Client: The target is a PqqD family protein from an Oscillospiraceae bacterium, possibly one domain of it. The binder is a nanobody, numbered sequentially along its chain.

Target: MRRKHMKRNENYILRQVADEYILVPLTSDFDFNGIIALNEVGKEIYDLLPQVASQEELIERLYATFDAPREEITADAEGFLAALREEKILLD

Starting nanobody: EVQLVESGGGLVQAGGSLGLSCSASGLTSRIFEMGWYRQAPGKQREFVARIYTRVLMEYADTVKGRFTISRDNAKNTVYLQMNSLKPEDTAVYYCSSTTRSGVTYWGQGTLVTVSS

Co-folded model of the target and the binder:
């Protein structure tokens, strides 16, 4: 069986502006949304999504990269994924 | 029981900076997002900024690059740093918090006045 990976909405592209990263919609599917911004850590999480099959795998990759307590990484990852799913940026 | 308390409002000259904060207490559900809205005299309340996690934020086009939203999870506090303020930023600023259950709470508002 093929391994499932997390799926990002291809109608968003990531663009760097100064010290932040902006998710820019390519279509007008969203009527009124502001500019969605990620800081450096948020960009790292976003870039990892298509490379991992699960939240647990994502957390392991983040824990290997960032010097932070695992509990904080877990909470941030859970909130991040929930927000991206609510905004239909993550489609899995 | 649930209270959102804003602070930091005041009078500032154009080009200046001002920091707002909002502390949430009495919440029994997990917070999904916290944010700031504003209402100028004679205008509808408008979105300013929203934070979902410490690393994922959303800004109105009119404030991006000038305003920065952040949060302290330990204190259930959201901050709005406003730089390069313009007279058009004059408004009552309202803190909001939406829980994972979908309930949205509002603060009483804090007045920001930007003079020329």
């Amino acid at each position: 069986m093929r391994r499932k990976h997390m799926k990002r909405n291809e109608n968003y592209i990531l663009r760097q502006v100064a010290d932040e990263y902006i998710l820019v919609p390519l279509t007008s599917d969203f009527d009124f949304n502001g500019i969605i911004a990620l800081n450096e850590v948020g960009k790292e999480i976003y870039d990892l999504l298509p490379q991992v099959a699960s939240q647990e795998e994502l957390i392991e990759r983040l824990y290997a990269t960032f010097d932070a307590p695992r509990e904080e990484i877990t909470a941030d990852a859970e909130g991040f994924l929930a927000a991206l799913r609510e905004e239909k940026i993550l489609l899995d | 029981e649930v209270q959102l308390v804003e602070s930091g409002g005041g009078l500032v000259q154009a080009g200046g900076s001002l920091g707002l904060s909002c502390s949430a207490s009495g919440l029994t559900s997990r917070i999904f997002e916290m944010g700031w809205y504003r209402q100028a005299p004679g205008k509808q309340r408008e979105f300013v900024a929203r934070i979902y996690t410490r690393v994922l934020m959303e800004y109105a086009d009119t404030v991006k690059g000038r305003f920065t939203i952040s949060r302290d999870n330990a204190k259930n506090t959201v901050y709005l740093q406003m730089n390069s303020l313009k007279p058009e930023d004059t408004a009552v600023y309202y803190c909001s918090s939406t829980t994972r259950s979908g309930v949205t709470y509002w603060g009483q508002g804090t007045l920001v006045t930007v003079s020329s």

What is the site like?

Consultant: It combines a target strand, Ile35 to Leu38, with neighbouring loops and a helical surface from Glu71 to Glu87, where acidic residues surround a hydrophobic patch. The nanobody's CDR2 pairs with the strand and lies against the patch. All structures and outcomes here are computed estimates of the interface, not measurements.

Client: What happens with binder Met57 to Thr? Its backbone hydrogen-bonds to target Ala37.

Consultant: The candidate ranks far lower, with no reliable pose. Threonine could make the same backbone bond, so the side chain probably matters too.

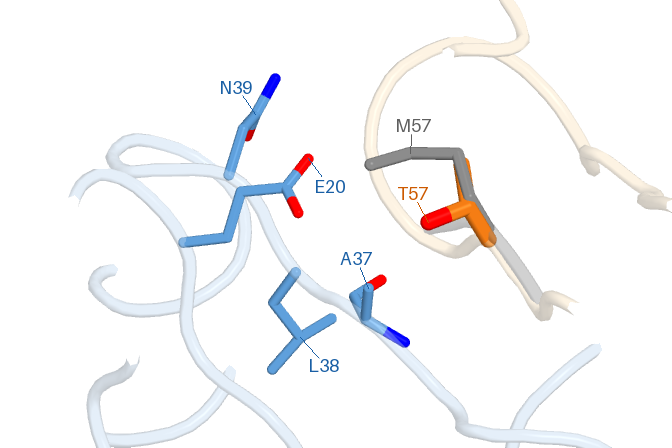
Met57 to Thr overlaid on the earlier pose near target Ala37 and Leu38, with the old side chain gray, the new orange and target residues blue. Here and below, any dashes link polar atoms that lie close in one sampled model; the text follows the consensus of the predictions, so the two can differ.

Client: And binder Glu58 to Met? The glutamate touches target Gly34 and Ile36 and sits near Glu87.

Consultant: This ranks higher and becomes the best design so far. Methionine packs against target Phe32, Ile36 and Glu87. Replacing charge repulsion with hydrophobic contact probably outweighs a lost hydrogen bond to Gly34 and some lost packing along the strand.

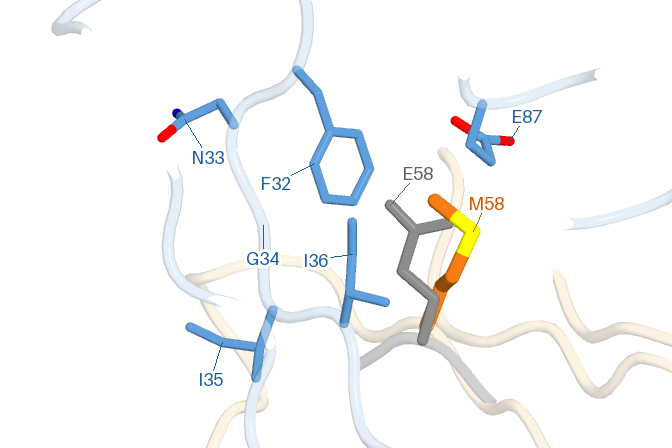
Glu58 to Met beside target Phe32, Ile36 and Glu87.

Client: Binder Tyr52 rests on target Ala83 and hydrogen-bonds to Glu87. What about Tyr52 to Phe?

Consultant: The ranking hardly moves, so tyrosine stays. The ring still meets Ala83, and binder Arg50 gains a salt bridge to target Glu86, perhaps offsetting the missing hydroxyl.

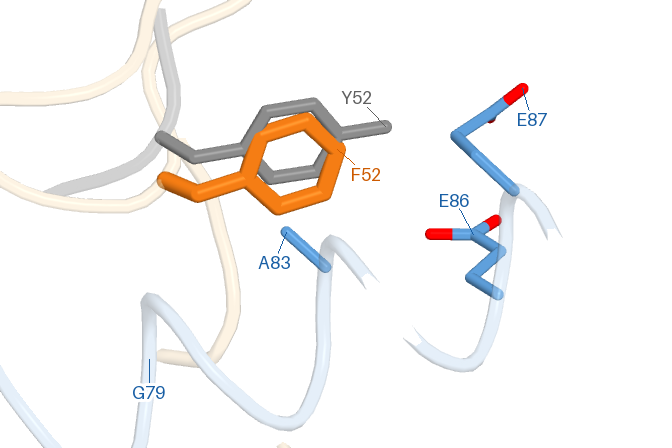
Tyr52 to Phe near target Ala83, Glu86 and Glu87.

Client: Take binder Phe32 to Leu with Met58 to Glu. The phenylalanine covers target Ala82 and Ala83; the methionine meets target Phe32, Ile36 and Glu87.

Consultant: The pair ranks much lower and yields no dependable pose. Restoring the acid near Glu87 plausibly hurts, though the leucine's share is unknown.

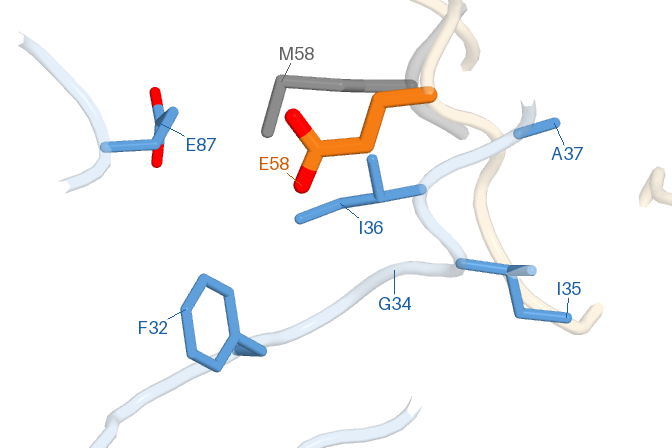
Met58 to Glu near target Phe32, Ile36 and Glu87.

Client: What if binder Phe32 to Leu comes with Thr53 to Gly, where the threonine touches target Gly79?

Consultant: That ranks far higher, and both edits join Met58 in the best design so far. Leucine meets target Glu78, while glycine only grazes Ala75, Asp76 and Gly79. Binder Arg30 gains a salt bridge to Glu78, and binder Tyr52 moves its hydrogen bond from Glu87 to Glu86. Less bulk may let the loops settle against the helix, but neither edit can be credited alone.

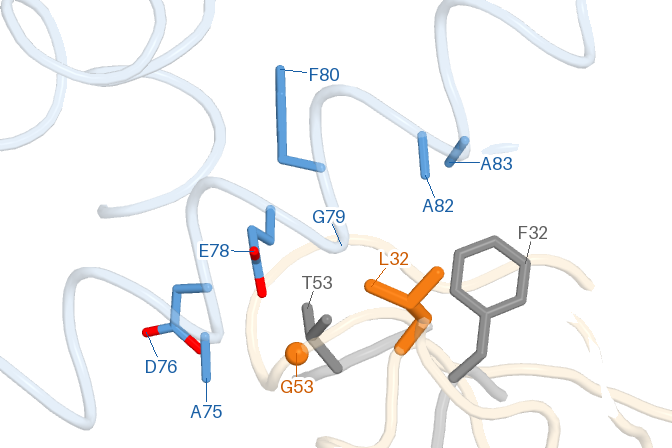
Phe32 to Leu and Thr53 to Gly near target Asp76, Glu78 and Gly79.

Client: How about binder Tyr52 to Glu with Gly53 to Thr? The tyrosine now touches target Gly79, Ala83 and Glu86; the glycine skims the helix.

Consultant: It ranks far lower. Glutamate scarcely reaches the tyrosine's patch, threonine meets target Asp76, and binder Arg30 and Leu32 lose Glu78. An acid facing an acidic helix and renewed bulk at 53 could both contribute.

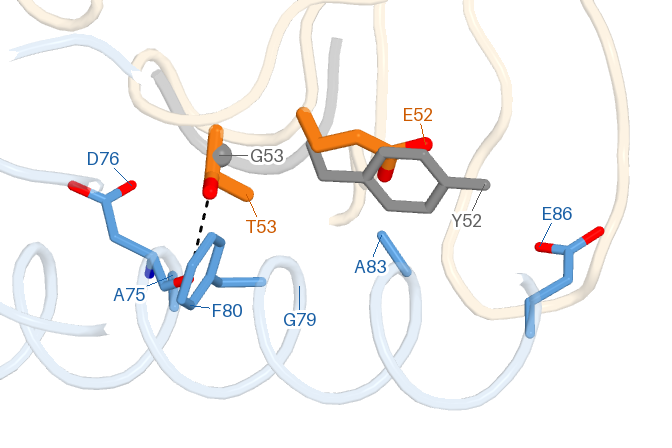
Tyr52 to Glu and Gly53 to Thr near target Asp76, Gly79 and Ala83.

Client: Consider binder Gly53 to Lys, at that same spot, with Tyr59 to Phe. Tyr59 pairs backbones with target Ile35.

Consultant: The candidate ranks much lower. Phenylalanine keeps the pairing and lysine lies against target Asp76 and Gly79, but binder Arg30 and Leu32 again lose Glu78. A side chain at 53 may prop CDR1 away.

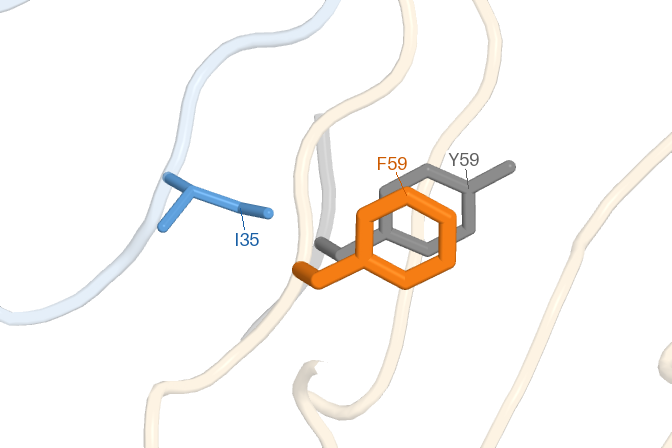
Tyr59 to Phe beside target Ile35.

Client: And binder Val55 to Leu with Tyr59 to Lys? The valine touches target Asn39, Val41, Asp76 and Phe80; Tyr59 pairs with Ile35.

Consultant: Together they rank far lower. Both backbone bonds survive, but leucine stops packing against Asn39 and binder Arg54 loses its salt bridge to target Glu72. Leucine may fit poorly, although lysine could share the blame.

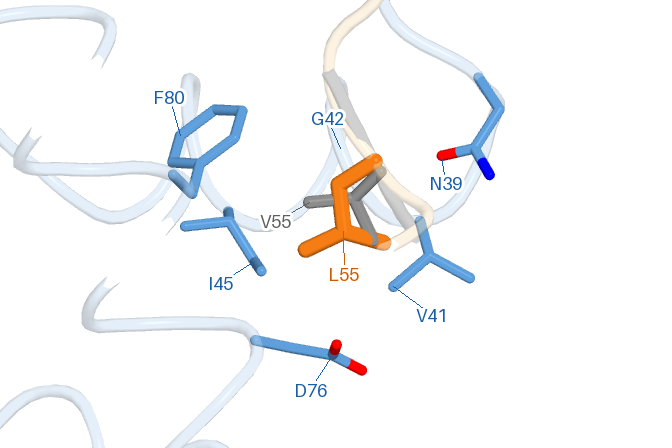
Val55 to Leu among target Asn39, Val41, Asp76 and Phe80.

Client: What of binder Tyr52 to Ser with Leu56 to His? Tyr52 covers target Gly79 and Ala83, and Leu56 nestles among Ile36, Leu38, Phe80 and Ala83.

Consultant: They rank far lower, and the pose is uncertain. Removing a ring while making the hydrophobic centre more polar probably undermines the packing.

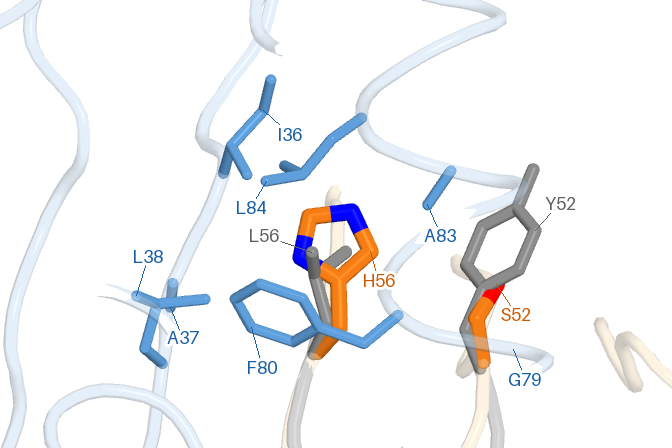
Tyr52 to Ser and Leu56 to His overlaid on the earlier pose near target Leu38, Phe80 and Ala83.

Client: Binder Leu32 leans on target Glu78. How does Leu32 to Asn fare?

Consultant: Much lower in the ranking. Asparagine only brushes target Gly79, and the bonds from binder Arg30 to Glu78 and binder Tyr52 to Glu86 disappear. Leucine's nonpolar bulk seems to position its neighbours.

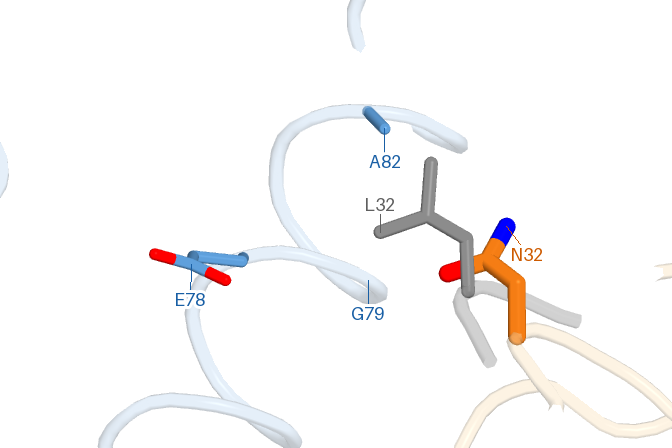
Leu32 to Asn near target Glu78 and Gly79.

Client: Suppose binder Tyr52 to Trp comes with Met57 to Ile. Tyr52 meets target Gly79, Ala83 and Glu86, while Met57 now packs against Ala37 and Leu38.

Consultant: This ranks far lower. Tryptophan keeps the packing without the hydrogen bond; isoleucine keeps the backbone bond without the packing. Like threonine, it branches near the backbone, which may not suit 57, though tryptophan's size could also matter.

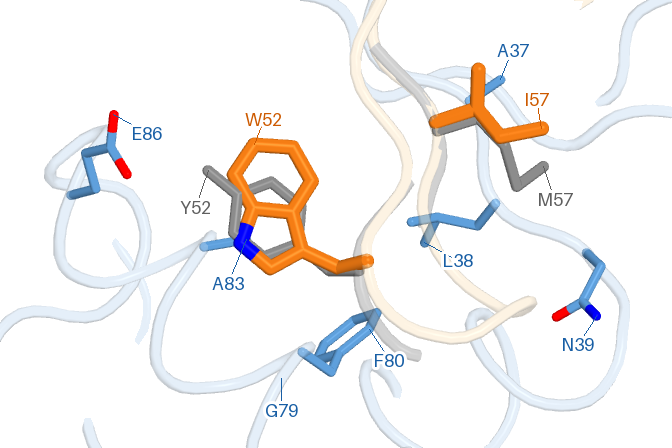
Tyr52 to Trp and Met57 to Ile near target Ala37, Leu38 and Ala83.

Client: What about binder Tyr59 to Phe alone, where it pairs with target Ile35?

Consultant: It ranks about level, so tyrosine remains. The backbone bond persists and the hydroxyl looks dispensable. That points to Lys53 as the problem in the earlier pair.

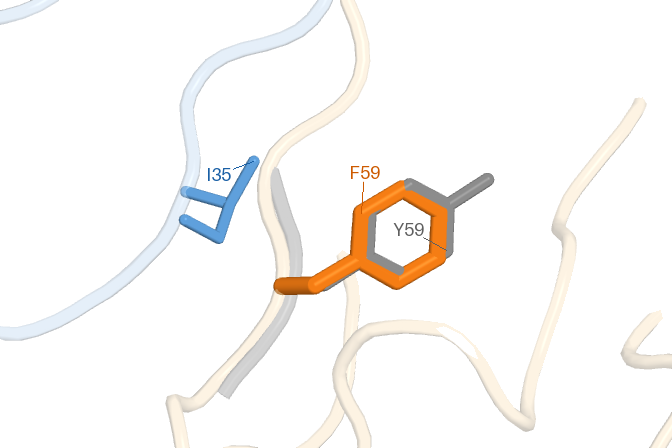
Tyr59 to Phe next to target Ile35.

Client: And binder Arg54 to Val with Tyr59 to Asp? Arg54 forms salt bridges with target Glu72 and Asp76, plus backbone bonds to Asn39 and Asp76; Tyr59 pairs with Ile35.

Consultant: The result ranks far lower, without a trustworthy pose. Valine's side chain offers Asp76 no polar partner, and aspartate tends to disfavor strands. Either could be responsible.

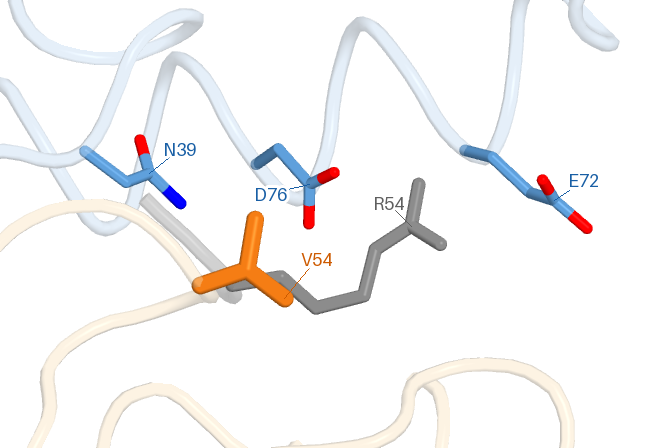
Arg54 to Val near target Asn39, Glu72 and Asp76.

Client: How do binder Tyr52 to His and Leu56 to Asn do, given that both old residues pack around target Ala83?

Consultant: They rank much lower, and no convincing pose emerges. Polar replacements again seem ill suited to this patch, though the two effects cannot be separated.

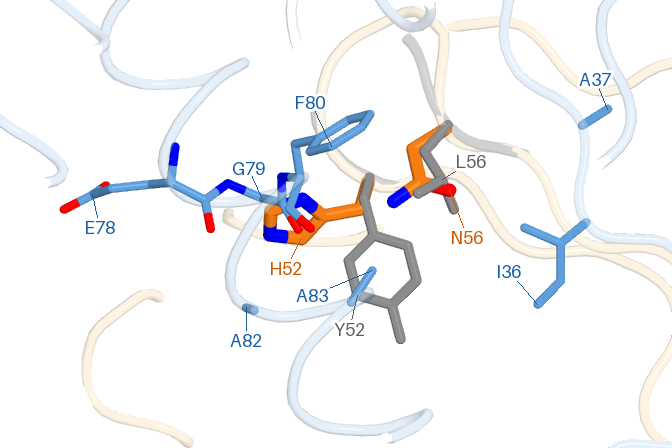
Tyr52 to His and Leu56 to Asn overlaid on the earlier pose near target Ile36, Phe80 and Ala83.

Client: Binder Arg30 and Arg100 both form salt bridges with target Glu78. What about Arg30 to Asn with Arg100 to Gln?

Consultant: That ranks lower. Asparagine finds no stable contact, glutamine keeps a hydrogen bond to Glu78, and binder Leu32 loses its packing there. Positive charge probably helps anchor this edge.

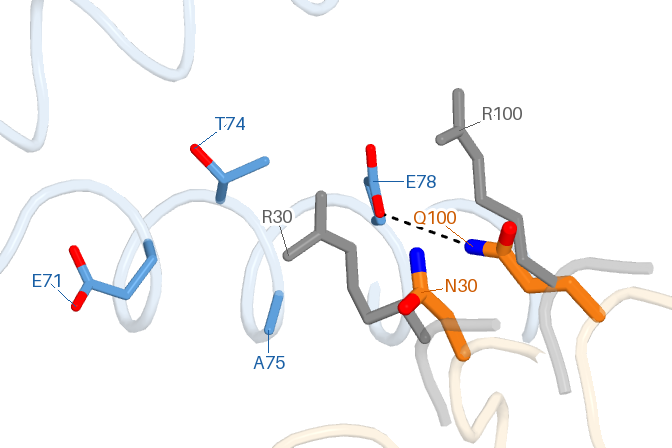
Arg30 to Asn and Arg100 to Gln near target Ala75 and Glu78.

Client: And binder Tyr52 to Phe with Arg54 to Ser? Tyr52 hydrogen-bonds to target Glu86, and Arg54 reaches Asn39, Glu72 and Asp76.

Consultant: This candidate ranks higher, and both edits are kept. Phenylalanine still covers target Gly79 and Ala83, while binder Arg50 engages Glu86. Serine keeps the backbone bonds and hydrogen-bonds to Asp76, so the arginine's salt bridges appear unnecessary. Phe52 was neutral earlier, which hints at serine, but that was in a different design.

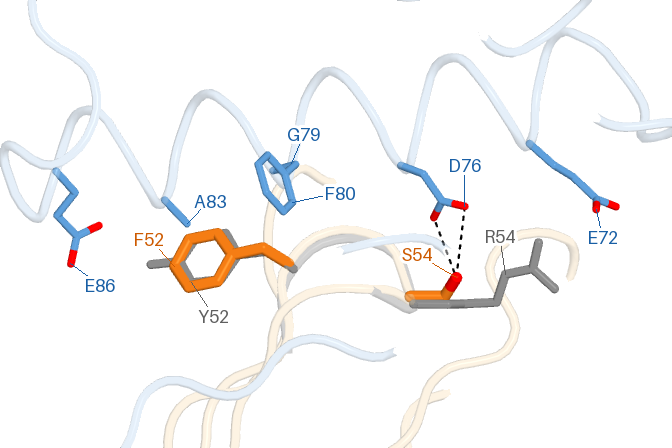
Tyr52 to Phe and Arg54 to Ser near target Asp76, Ala83 and Glu86.

Client: Which design is best overall?

Consultant: That one, carrying Leu32, Phe52, Gly53, Ser54 and Met58. It ranks far higher than the start, with a confidently predicted interface.

Final nanobody: EVQLVESGGGLVQAGGSLGLSCSASGLTSRILEMGWYRQAPGKQREFVARIFGSVLMMYADTVKGRFTISRDNAKNTVYLQMNSLKPEDTAVYYCSSTTRSGVTYWGQGTLVTVSS

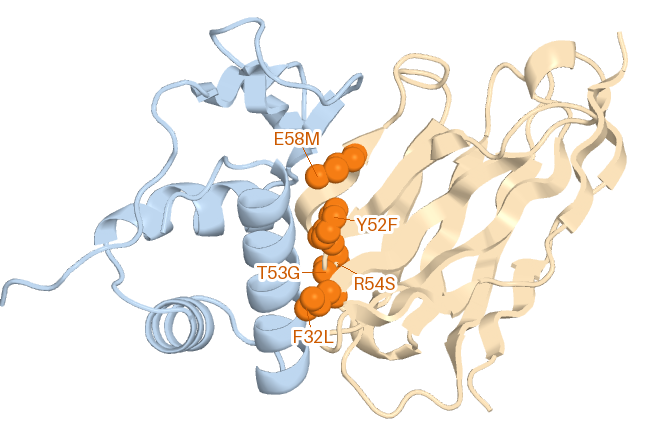
The final complex, with the target pale blue, the binder pale orange and side chains that differ from the start as orange spheres.

Client: So what does this target want?

Consultant: The predictions favor a CDR2 whose positions 55, 57 and 59 pair backbones with target Asn39, Ala37 and Ile35. Binder Val55 and Leu56 supply hydrophobic packing around target Phe80, with methionines at 57 and 58 alongside. Against the helix, they favor Phe or Tyr at binder position 52, glycine at 53 and leucine at 32. Binder Ser54 suits target Asp76, and binder Arg30, Arg100 and Arg50 complement the acidic rim.

They disfavor an acid at binder position 58, bulk at 53 and a small polar residue at 32 or 57. Polar replacements at 52 and 56 also look unwise, though that evidence comes only from paired edits.